Reshaping a nanobody against TsaE

A glutamate sits on the first strand of TsaE, offering a negative charge at the edge of a site made of neighboring strands, loops and a short stretch of helix. This protein, the tRNA threonylcarbamoyladenosine biosynthesis protein from Actinomycetota, was the target for a 113-residue nanobody. All the structures and binding changes described here were computed, and none was measured.

Target sequence: MHLEILSESPGMTIELGKNFSKILTGGDIIIFSGELGGGKTTFISGLAGGLGVRENLSSPSFTILNQYQAGKLKLVHIDFYRLDGIDEFDNIGLDDHIYDSSSVICIEWGEKIQEYIKKDYLNICFNYIIEDGDSINKRIITFNSSNSYWDKKLAKLKKVLARVDIKYI

Starting nanobody: QVQLQESGGGLVQPGGSLRLSCAASGTISRFYQMGWYRQAPGKERELVASIVGEDFTNYAESVEGRFTISRDNVKNTLYLQMNSLKPEDTAMYYCRDFSRLSWGQGTQVTVSS

In silico complex, binder last:
């Protein structure tokens, strides 16, 4: 299943992340793809706010992994931008987080490790708009599922987005 | 300004194969996410396949196992290998650069006995 949303601003990207959090449950894995500065961390900060994370969220590009308490859930935010080898996956204990049913896992640059993730995951991709005019703040954000688990969750997301007048294709 | 040119469509018998190509021209841009859409007469445009980077791919359920999306970032070209073609695959096929809102002209695929 595939959803496409035009985000007109960073504020809309945050709002989209917040609404997306409404369909999340423990054990969910989301891989975030797209160019640097494309809105991945902005969306995840909205998602974190929607889960009840009280801290300011920042990209863990330097620390690799940050954890946040989100009520009974734990938000695990991982950034593989600087990582090129499988040995670094073992160093961060990725398997311990993936199989933790109380964790929601957000992985920036997660396409680098997609082969090593044995559970169903969702891909969210962020695309700059490179057309003329007022497009510098615009993004095409796609939600890409290749499994029945996330197909069902994206169907719920469609209902959530319709209630707040966020248009999707 | 990037322009997309689709090619490789045509008439083919059921069970046959086609390879679609999409060449990008114009200003240098990053094609981080690209895809193939199709539109049959009287139907809405639908995503067939998408690719992120070189090998992170997603497929519509109706084409999974039969179609393969790939890209050559040196040639700046996107491909769709279509195998085991069915009459229901008949459509205009469009290359999509997700960094743009505009569409190309498309290439017609017709599967008919």
């Amino acid at each position: 299943m595939h959803l496409e949303i035009l985000s007109e601003s960073p504020g809309m990207t945050i709002e989209l992340g917040k609404n997306f959090s409404k369909i999340l449950t423990g054990g969910d894995i989301i891989i975030f793809s797209g160019e640097l500065g494309g809105g991945k961390t902005t969306f995840i900060s909205g998602l974190a706010g929607g889960l009840g994370v009280r801290e300011n969220l920042s990209s863990p590009s330097f620390t690799i992994l940050n954890q946040y308490q989100a009520g009974k859930l734990k938000l695990v935010h991982i950034d593989f931008y600087r990582l090129d080898g499988i040995d670094e996956f073992d160093n961060i204990g990725l398997d311990d987080h993936i199989y933790d049913s109380s964790s929601v896992i957000c992985i920036e640059w997660g396409e680098k490790i997609q082969e090593y993730i044995k559970k169903d995951y969702l891909n969210i991709c962020f695309n700059y708009i490179i057309e003329d005019g007022d497009s510098i703040n615009k993004r095409i954000i796609t939600f890409n599922s290749s499994n029945s688990y996330w197909d069902k969750k994206l169907a719920k997301l469609k209902k959530v987005l319709a209630r707040v007048d966020i248009k999707y294709i | 300004q990037v322009q997309l040119q689709e090619s490789g469509g045509g008439l083919v018998q059921p069970g046959g194969s086609l390879r679609l190509s999409c060449a990008a021209s114009g200003t240098i841009s990053r094609f981080y996410q690209m895809g193939w859409y199709r539109q049959a007469p009287g139907k809405e445009r639908e995503l067939v396949a998408s690719i992120v980077g070189e090998d992170f791919t997603n497929y519509a359920e109706s084409v999974e196992g039969r179609f393969t999306i790939s890209r050559d970032n040196v040639k700046n070209t996107l491909y769709l290998q279509m195998n085991s073609l069915k009459p229901e695959d008949t459509a205009m096929y469009y290359c999509r650069d997700f960094s743009r809102l505009s569409w190309g002209q498309g290439t017609q695929v017709t599967v008919s006995s």

Numbering runs sequentially along each chain, with no antibody scheme. At the start, the nanobody's Arg96 formed a salt bridge with that glutamate, the target's Glu4. Its CDR1 and CDR2 loops reached across the strands, while CDR3 followed the target loop carrying Ile130 and Glu131. Each trial altered the nanobody and was compared with the baseline, the best design so far.

The first trial changed phenylalanine 98 to tryptophan in CDR3, and predicted affinity was about the same. Phenylalanine had rested on the target's His2, Asn127 and Thr142. The larger indole kept these contacts, reached Ile140 and hydrogen-bonded to Glu4, yet this brought no clear gain, and the change was not kept.

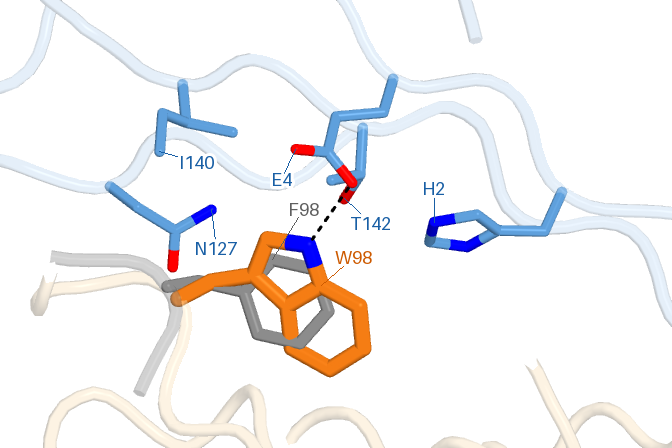
Phenylalanine 98 to tryptophan beside target His2, Glu4, Asn127, Ile140 and Thr142, with the old side chain gray, the new one orange and target residues blue. Only one of the repeated predictions is pictured each time, with dashes for its possible hydrogen bonds; a bond that most other predictions lack is treated as absent in the text.

Next came glutamine 33 to glutamate in CDR1, with valine 52 to threonine and asparagine 58 to threonine in CDR2. The variant was predicted to bind far more weakly and had no reliable placement. Gln33 had hydrogen-bonded to the target's Asn127 and Thr142, while Val52 touched target Cys125 and Asn58 touched target Asn144. Glutamate lacks glutamine's side-chain hydrogen-bond donor, which may have mattered, but the three effects could not be separated.

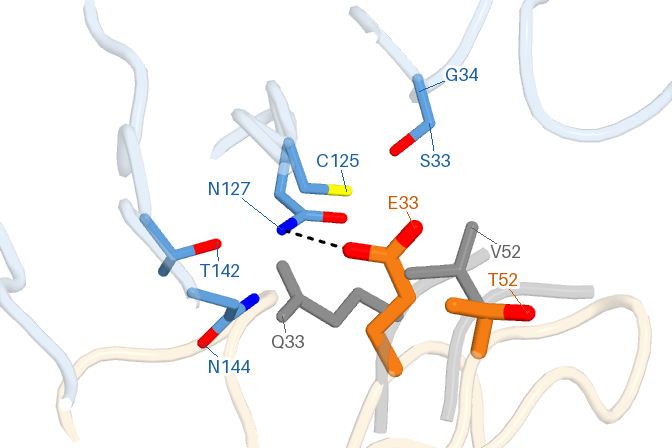
Glutamine 33 to glutamate and valine 52 to threonine near target Cys125, Asn127, Thr142 and Asn144.

Changing phenylalanine 56 to isoleucine in CDR2 left predicted affinity essentially level. The ring had lain against the target's Glu111, Gln114, Tyr121 and Asn123, whereas isoleucine reached only Glu111 and Asn123. The extra aromatic contact apparently added little, and the baseline stayed.

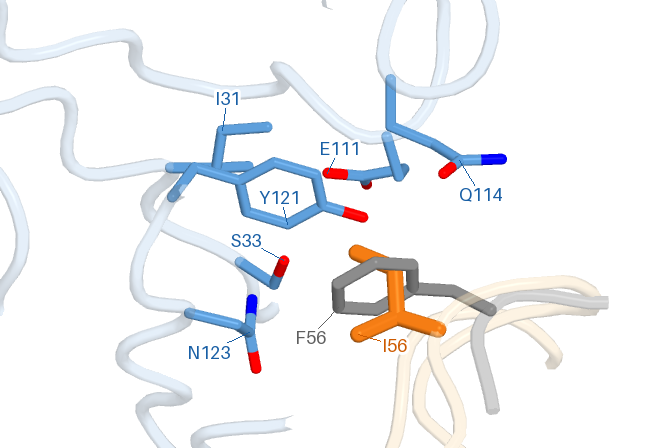
Phenylalanine 56 to isoleucine among target Glu111, Gln114, Tyr121 and Asn123.

Trial 4 combined tyrosine 32 to asparagine in CDR1, aspartate 55 to leucine in CDR2 and phenylalanine 98 to tryptophan. It was predicted to bind more tightly, and all three changes entered the baseline. Tyr32 had leaned on the target's Glu35. Asn32 only grazed target Asn127, while the nanobody's Ser29 took up the Glu35 contact and its Phe31 settled on target Gly34. Leu55, like the aspartate, hardly met the target, but it removed a negative charge near the target's Glu115. Trp98 again bonded to target Glu4, although the framework's Tyr37 lost its own bond there. Since tryptophan alone had been neutral, the gain probably needed at least one of the other changes.

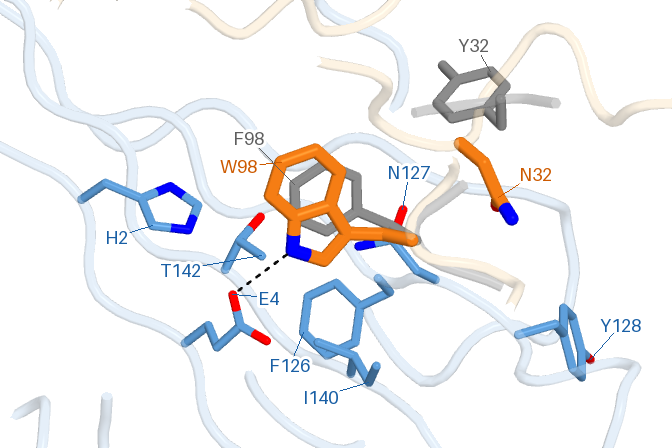
Phenylalanine 98 to tryptophan and tyrosine 32 to asparagine near target His2, Glu4, Asn127, Ile140 and Thr142.

With arginine 100 to leucine in CDR3, predicted affinity was higher, and the change was carried forward. Arginine had lain against the target's Glu131, while leucine only brushed Ile130. A nonpolar side chain may suit that isoleucine, but so faint a contact did not explain the gain.

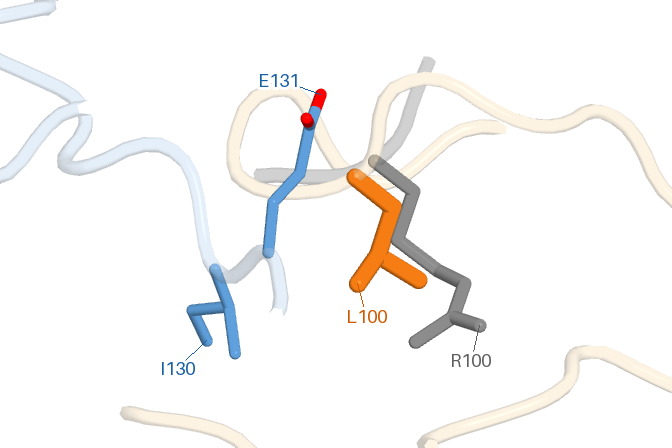
Arginine 100 to leucine beside target Ile130 and Glu131.

Glycine 53 to methionine in CDR2 made no appreciable difference to predicted binding. Glycine had no lasting contact, whereas methionine reached the target's Glu111 and the nanobody's Leu55 came against target Gln114. There seemed to be room here but little reward for filling it, so glycine stayed.

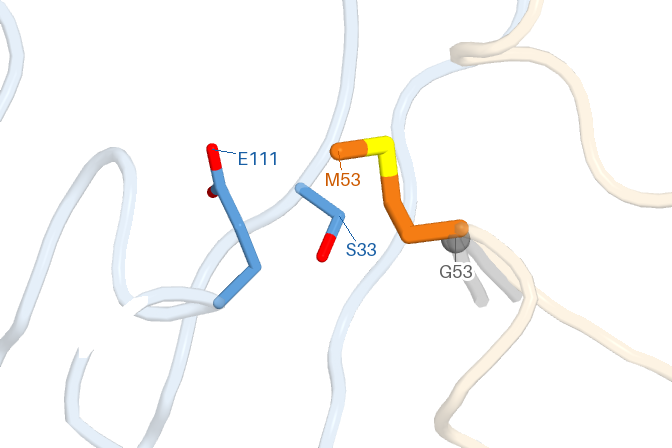
Glycine 53 to methionine near target Ser33 and Glu111.

Trial 7 introduced glutamine 33 to leucine, glutamate 54 to arginine in CDR2 and leucine 101 to threonine in CDR3. Predicted affinity was far lower, and the binding mode became uncertain. In the baseline, Gln33 hydrogen-bonded to the target's Thr142 and Asn144, which a leucine side chain cannot do. Leu101 had rested on target Ile129 and Glu131, and Glu54 had no stable partner. Losing either the polar bonds or the leucine's packing could have contributed.

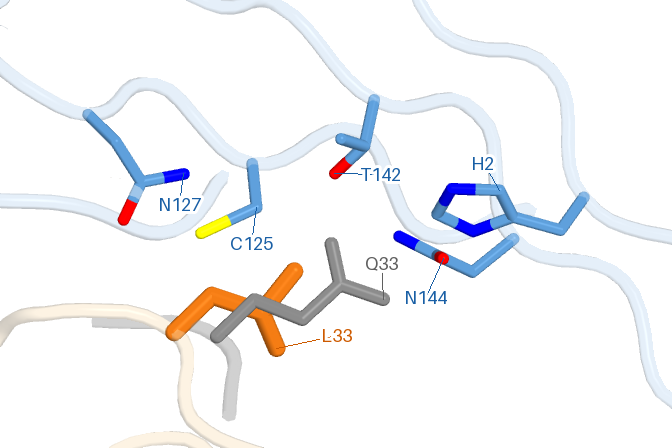
Glutamine 33 to leucine facing target Cys125, Asn127, Thr142 and Asn144.

The combination of arginine 30 to lysine in CDR1, phenylalanine 56 to methionine and arginine 96 to tyrosine in CDR3 was predicted to bind much worse. No dependable complex emerged. Arg30 had made no consistent contact, and Phe56, now against the target's Tyr121, Asn123 and Asn144, had tolerated replacement before. That left the loss of Arg96's salt bridge to target Glu4 as the likeliest cause, though it was never tested alone.

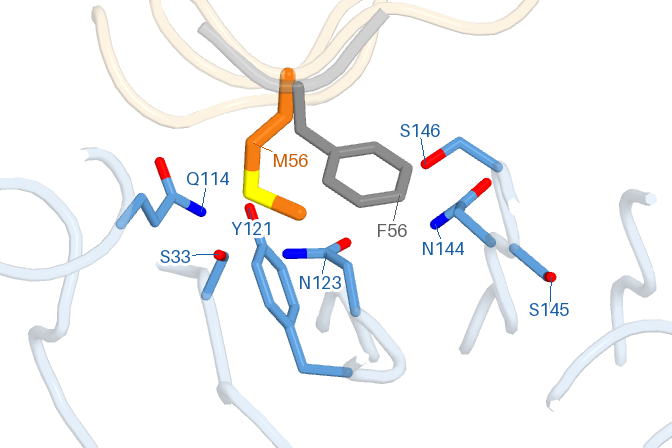
Phenylalanine 56 to methionine, drawn on the baseline's pose, near target Tyr121, Asn123 and Asn144.

Trial 9 made the changes glutamate 54 to lysine, asparagine 58 to tyrosine and serine 99 to tryptophan. This design was predicted to bind far more weakly and could not be placed with confidence. Glu54 had been free of the target, and Asn58 had only skimmed the region around target Ser146. Ser99 in CDR3, however, had nestled against the target's Ile130 and shared a backbone-to-backbone hydrogen bond with it. A bulky indole might have disrupted that close approach, though the other changes could share the responsibility.

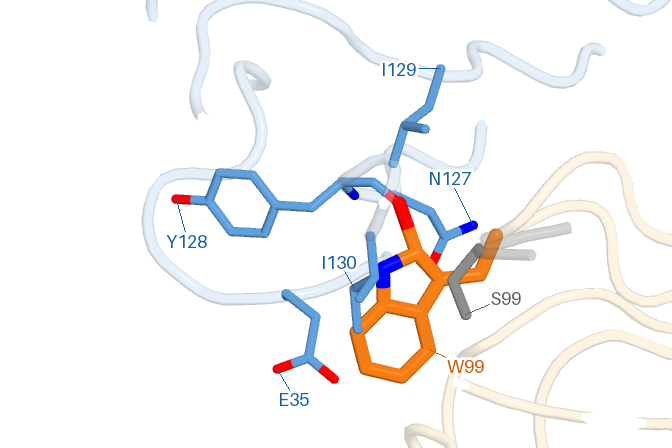
Serine 99 to tryptophan beside target Asn127, Tyr128, Ile129 and Ile130.

For serine 99 to aspartate on its own, predicted affinity was much lower, with no trustworthy pose. Serine's hydrogen bond to the target's Ile130 ran through the backbone, so aspartate could in principle have kept it. Together with the tryptophan variant, this suggested little room for anything larger than serine, with charge a possible further cost.

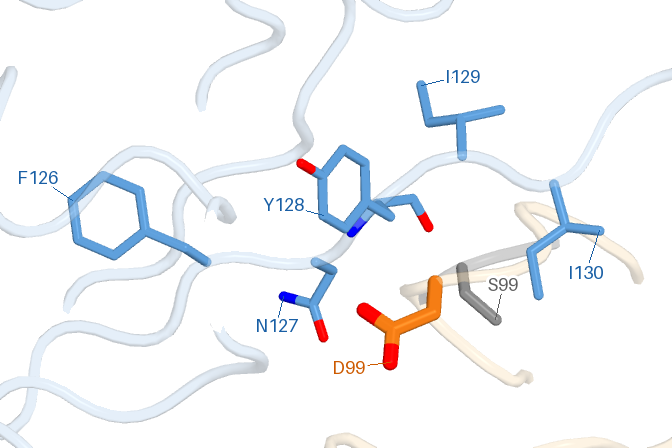
Serine 99 to aspartate, drawn on the baseline's pose, beside target Tyr128, Ile129 and Ile130.

Predicted binding was virtually unchanged by threonine 57 to serine in CDR2. Both residues only grazed the target's Ser146, so the lost methyl group probably had little to do. Threonine was retained.

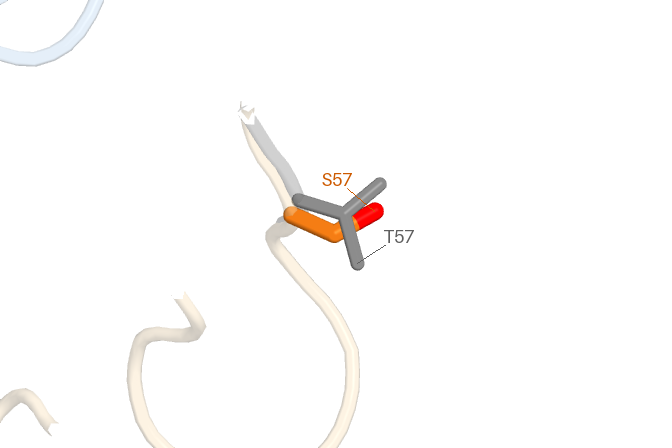
Threonine 57 to serine, with no target residue close enough to be drawn.

Leucine 101 to proline gave a design predicted to bind far worse. Leucine had lain against the target's Ile129 and Glu131, while proline made only glancing contact with Ile130. Proline also constrains the backbone and lacks an amide hydrogen, which may suit it poorly to a position that had made a backbone hydrogen bond to target Glu131 in the starting design.

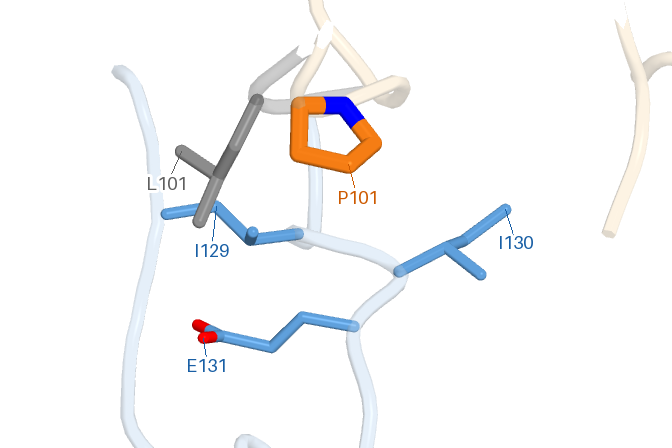
Leucine 101 to proline along target Ile129, Ile130 and Glu131.

Trial 13 returned to phenylalanine 56 to isoleucine, and on this baseline the design was predicted to bind more tightly. The change was kept. Phenylalanine had sat against the target's Tyr121, Asn123 and Asn144, whereas isoleucine met Glu111 and Asn123. Nearby, the nanobody's Leu55 now reached target Glu111, and its Asn58 hydrogen-bonded to target Ser146. The smaller side chain may have let CDR2 settle better, a benefit perhaps unavailable when position 55 was still aspartate.

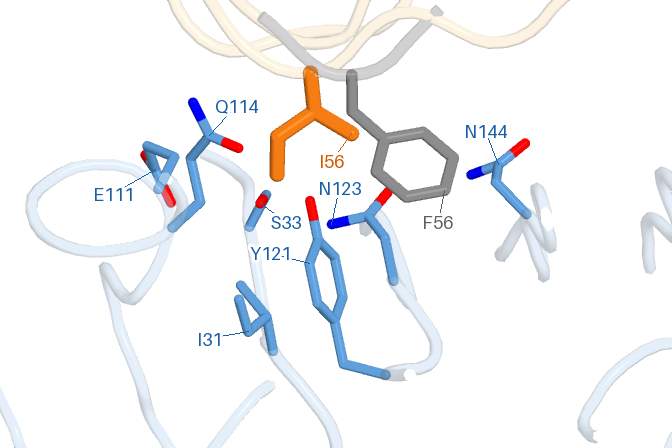
Phenylalanine 56 to isoleucine among target Glu111, Tyr121, Asn123 and Asn144.

Phenylalanine 31 to valine in CDR1, tryptophan 98 to aspartate and leucine 101 to valine followed together. Predicted affinity was far lower, and the complex was poorly defined. Phe31 had covered the target's Gly34, Glu35 and Trp109, Trp98 had spanned its strands, and Leu101 had rested on its Ile129. All three side chains shrank, and aspartate put a like charge where tryptophan had bonded to target Glu4. Any of these could have mattered.

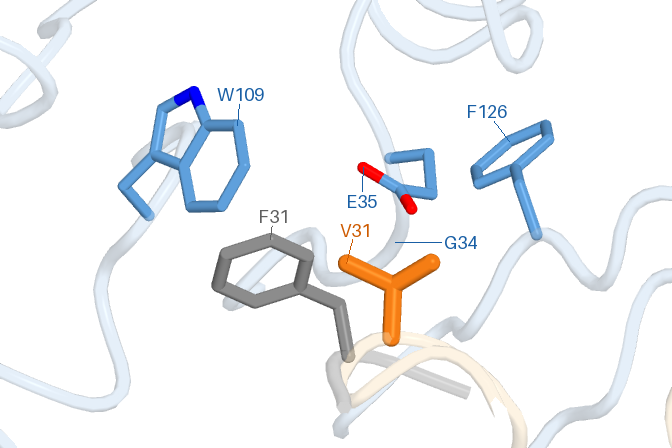
Phenylalanine 31 to valine, drawn on the baseline's pose, near target Gly34, Glu35 and Trp109.

Trial 15 brought phenylalanine 31 to leucine, isoleucine 56 to phenylalanine and serine 99 to valine. The variant was predicted to bind much more weakly, without a credible pose. Position 56 gave up the isoleucine that met the target's Glu111 and Asn123, but earlier baselines had carried phenylalanine there. Losing the ring beside target Trp109, or crowding target Ile130 with valine, seemed the likelier cause, though neither was isolated.

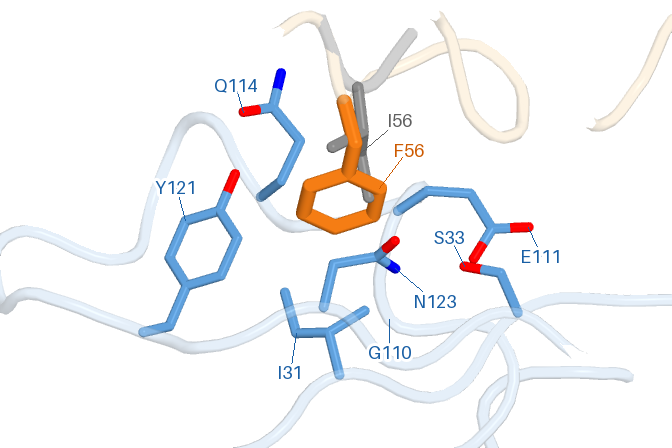
Isoleucine 56 to phenylalanine, drawn on the baseline's pose, near target Glu111, Gln114, Tyr121 and Asn123.

The best design was the one from trial 13, carrying Asn32, Leu55, Ile56, Trp98 and Leu100. It was predicted to bind far better than the start, with a confidently modelled interface.

Final nanobody: QVQLQESGGGLVQPGGSLRLSCAASGTISRFNQMGWYRQAPGKERELVASIVGELITNYAESVEGRFTISRDNVKNTLYLQMNSLKPEDTAMYYCRDWSLLSWGQGTQVTVSS

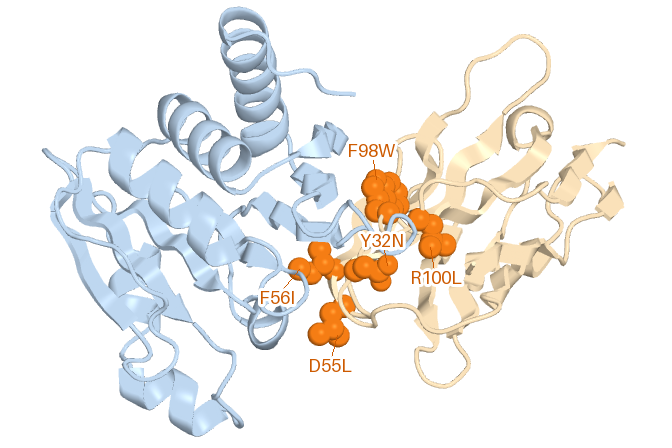
The final complex, with the target pale blue, the nanobody pale orange and the side chains that differ from the start as orange spheres.

Against this target, the predictions favored a CDR3 lying closely along the loop from Ile129 to Glu131 and hydrogen-bonding through its backbone. That meant a small serine at nanobody position 99 and leucines at 100 and 101. The target's Glu4 was met by a positive Arg96 and by Trp98, although tryptophan gave no gain alone. Across the strands, the favored designs kept the neutral amide of Gln33 facing target Thr142 and Asn144, and the ring of Phe31 against target Trp109. By the target's Glu111, they paired the aliphatic side chains of Leu55 and Ile56.

The clearest things to avoid were aspartate at 99 and proline at 101, each predicted to be very costly alone. Replacing Phe31, Gln33 or Arg96, or putting aspartate at 98, also accompanied large predicted losses, but only alongside other changes. Extra contact was not enough in itself, as methionine at 53 showed, and the predicted value of isoleucine at 56 depended on the rest of the nanobody.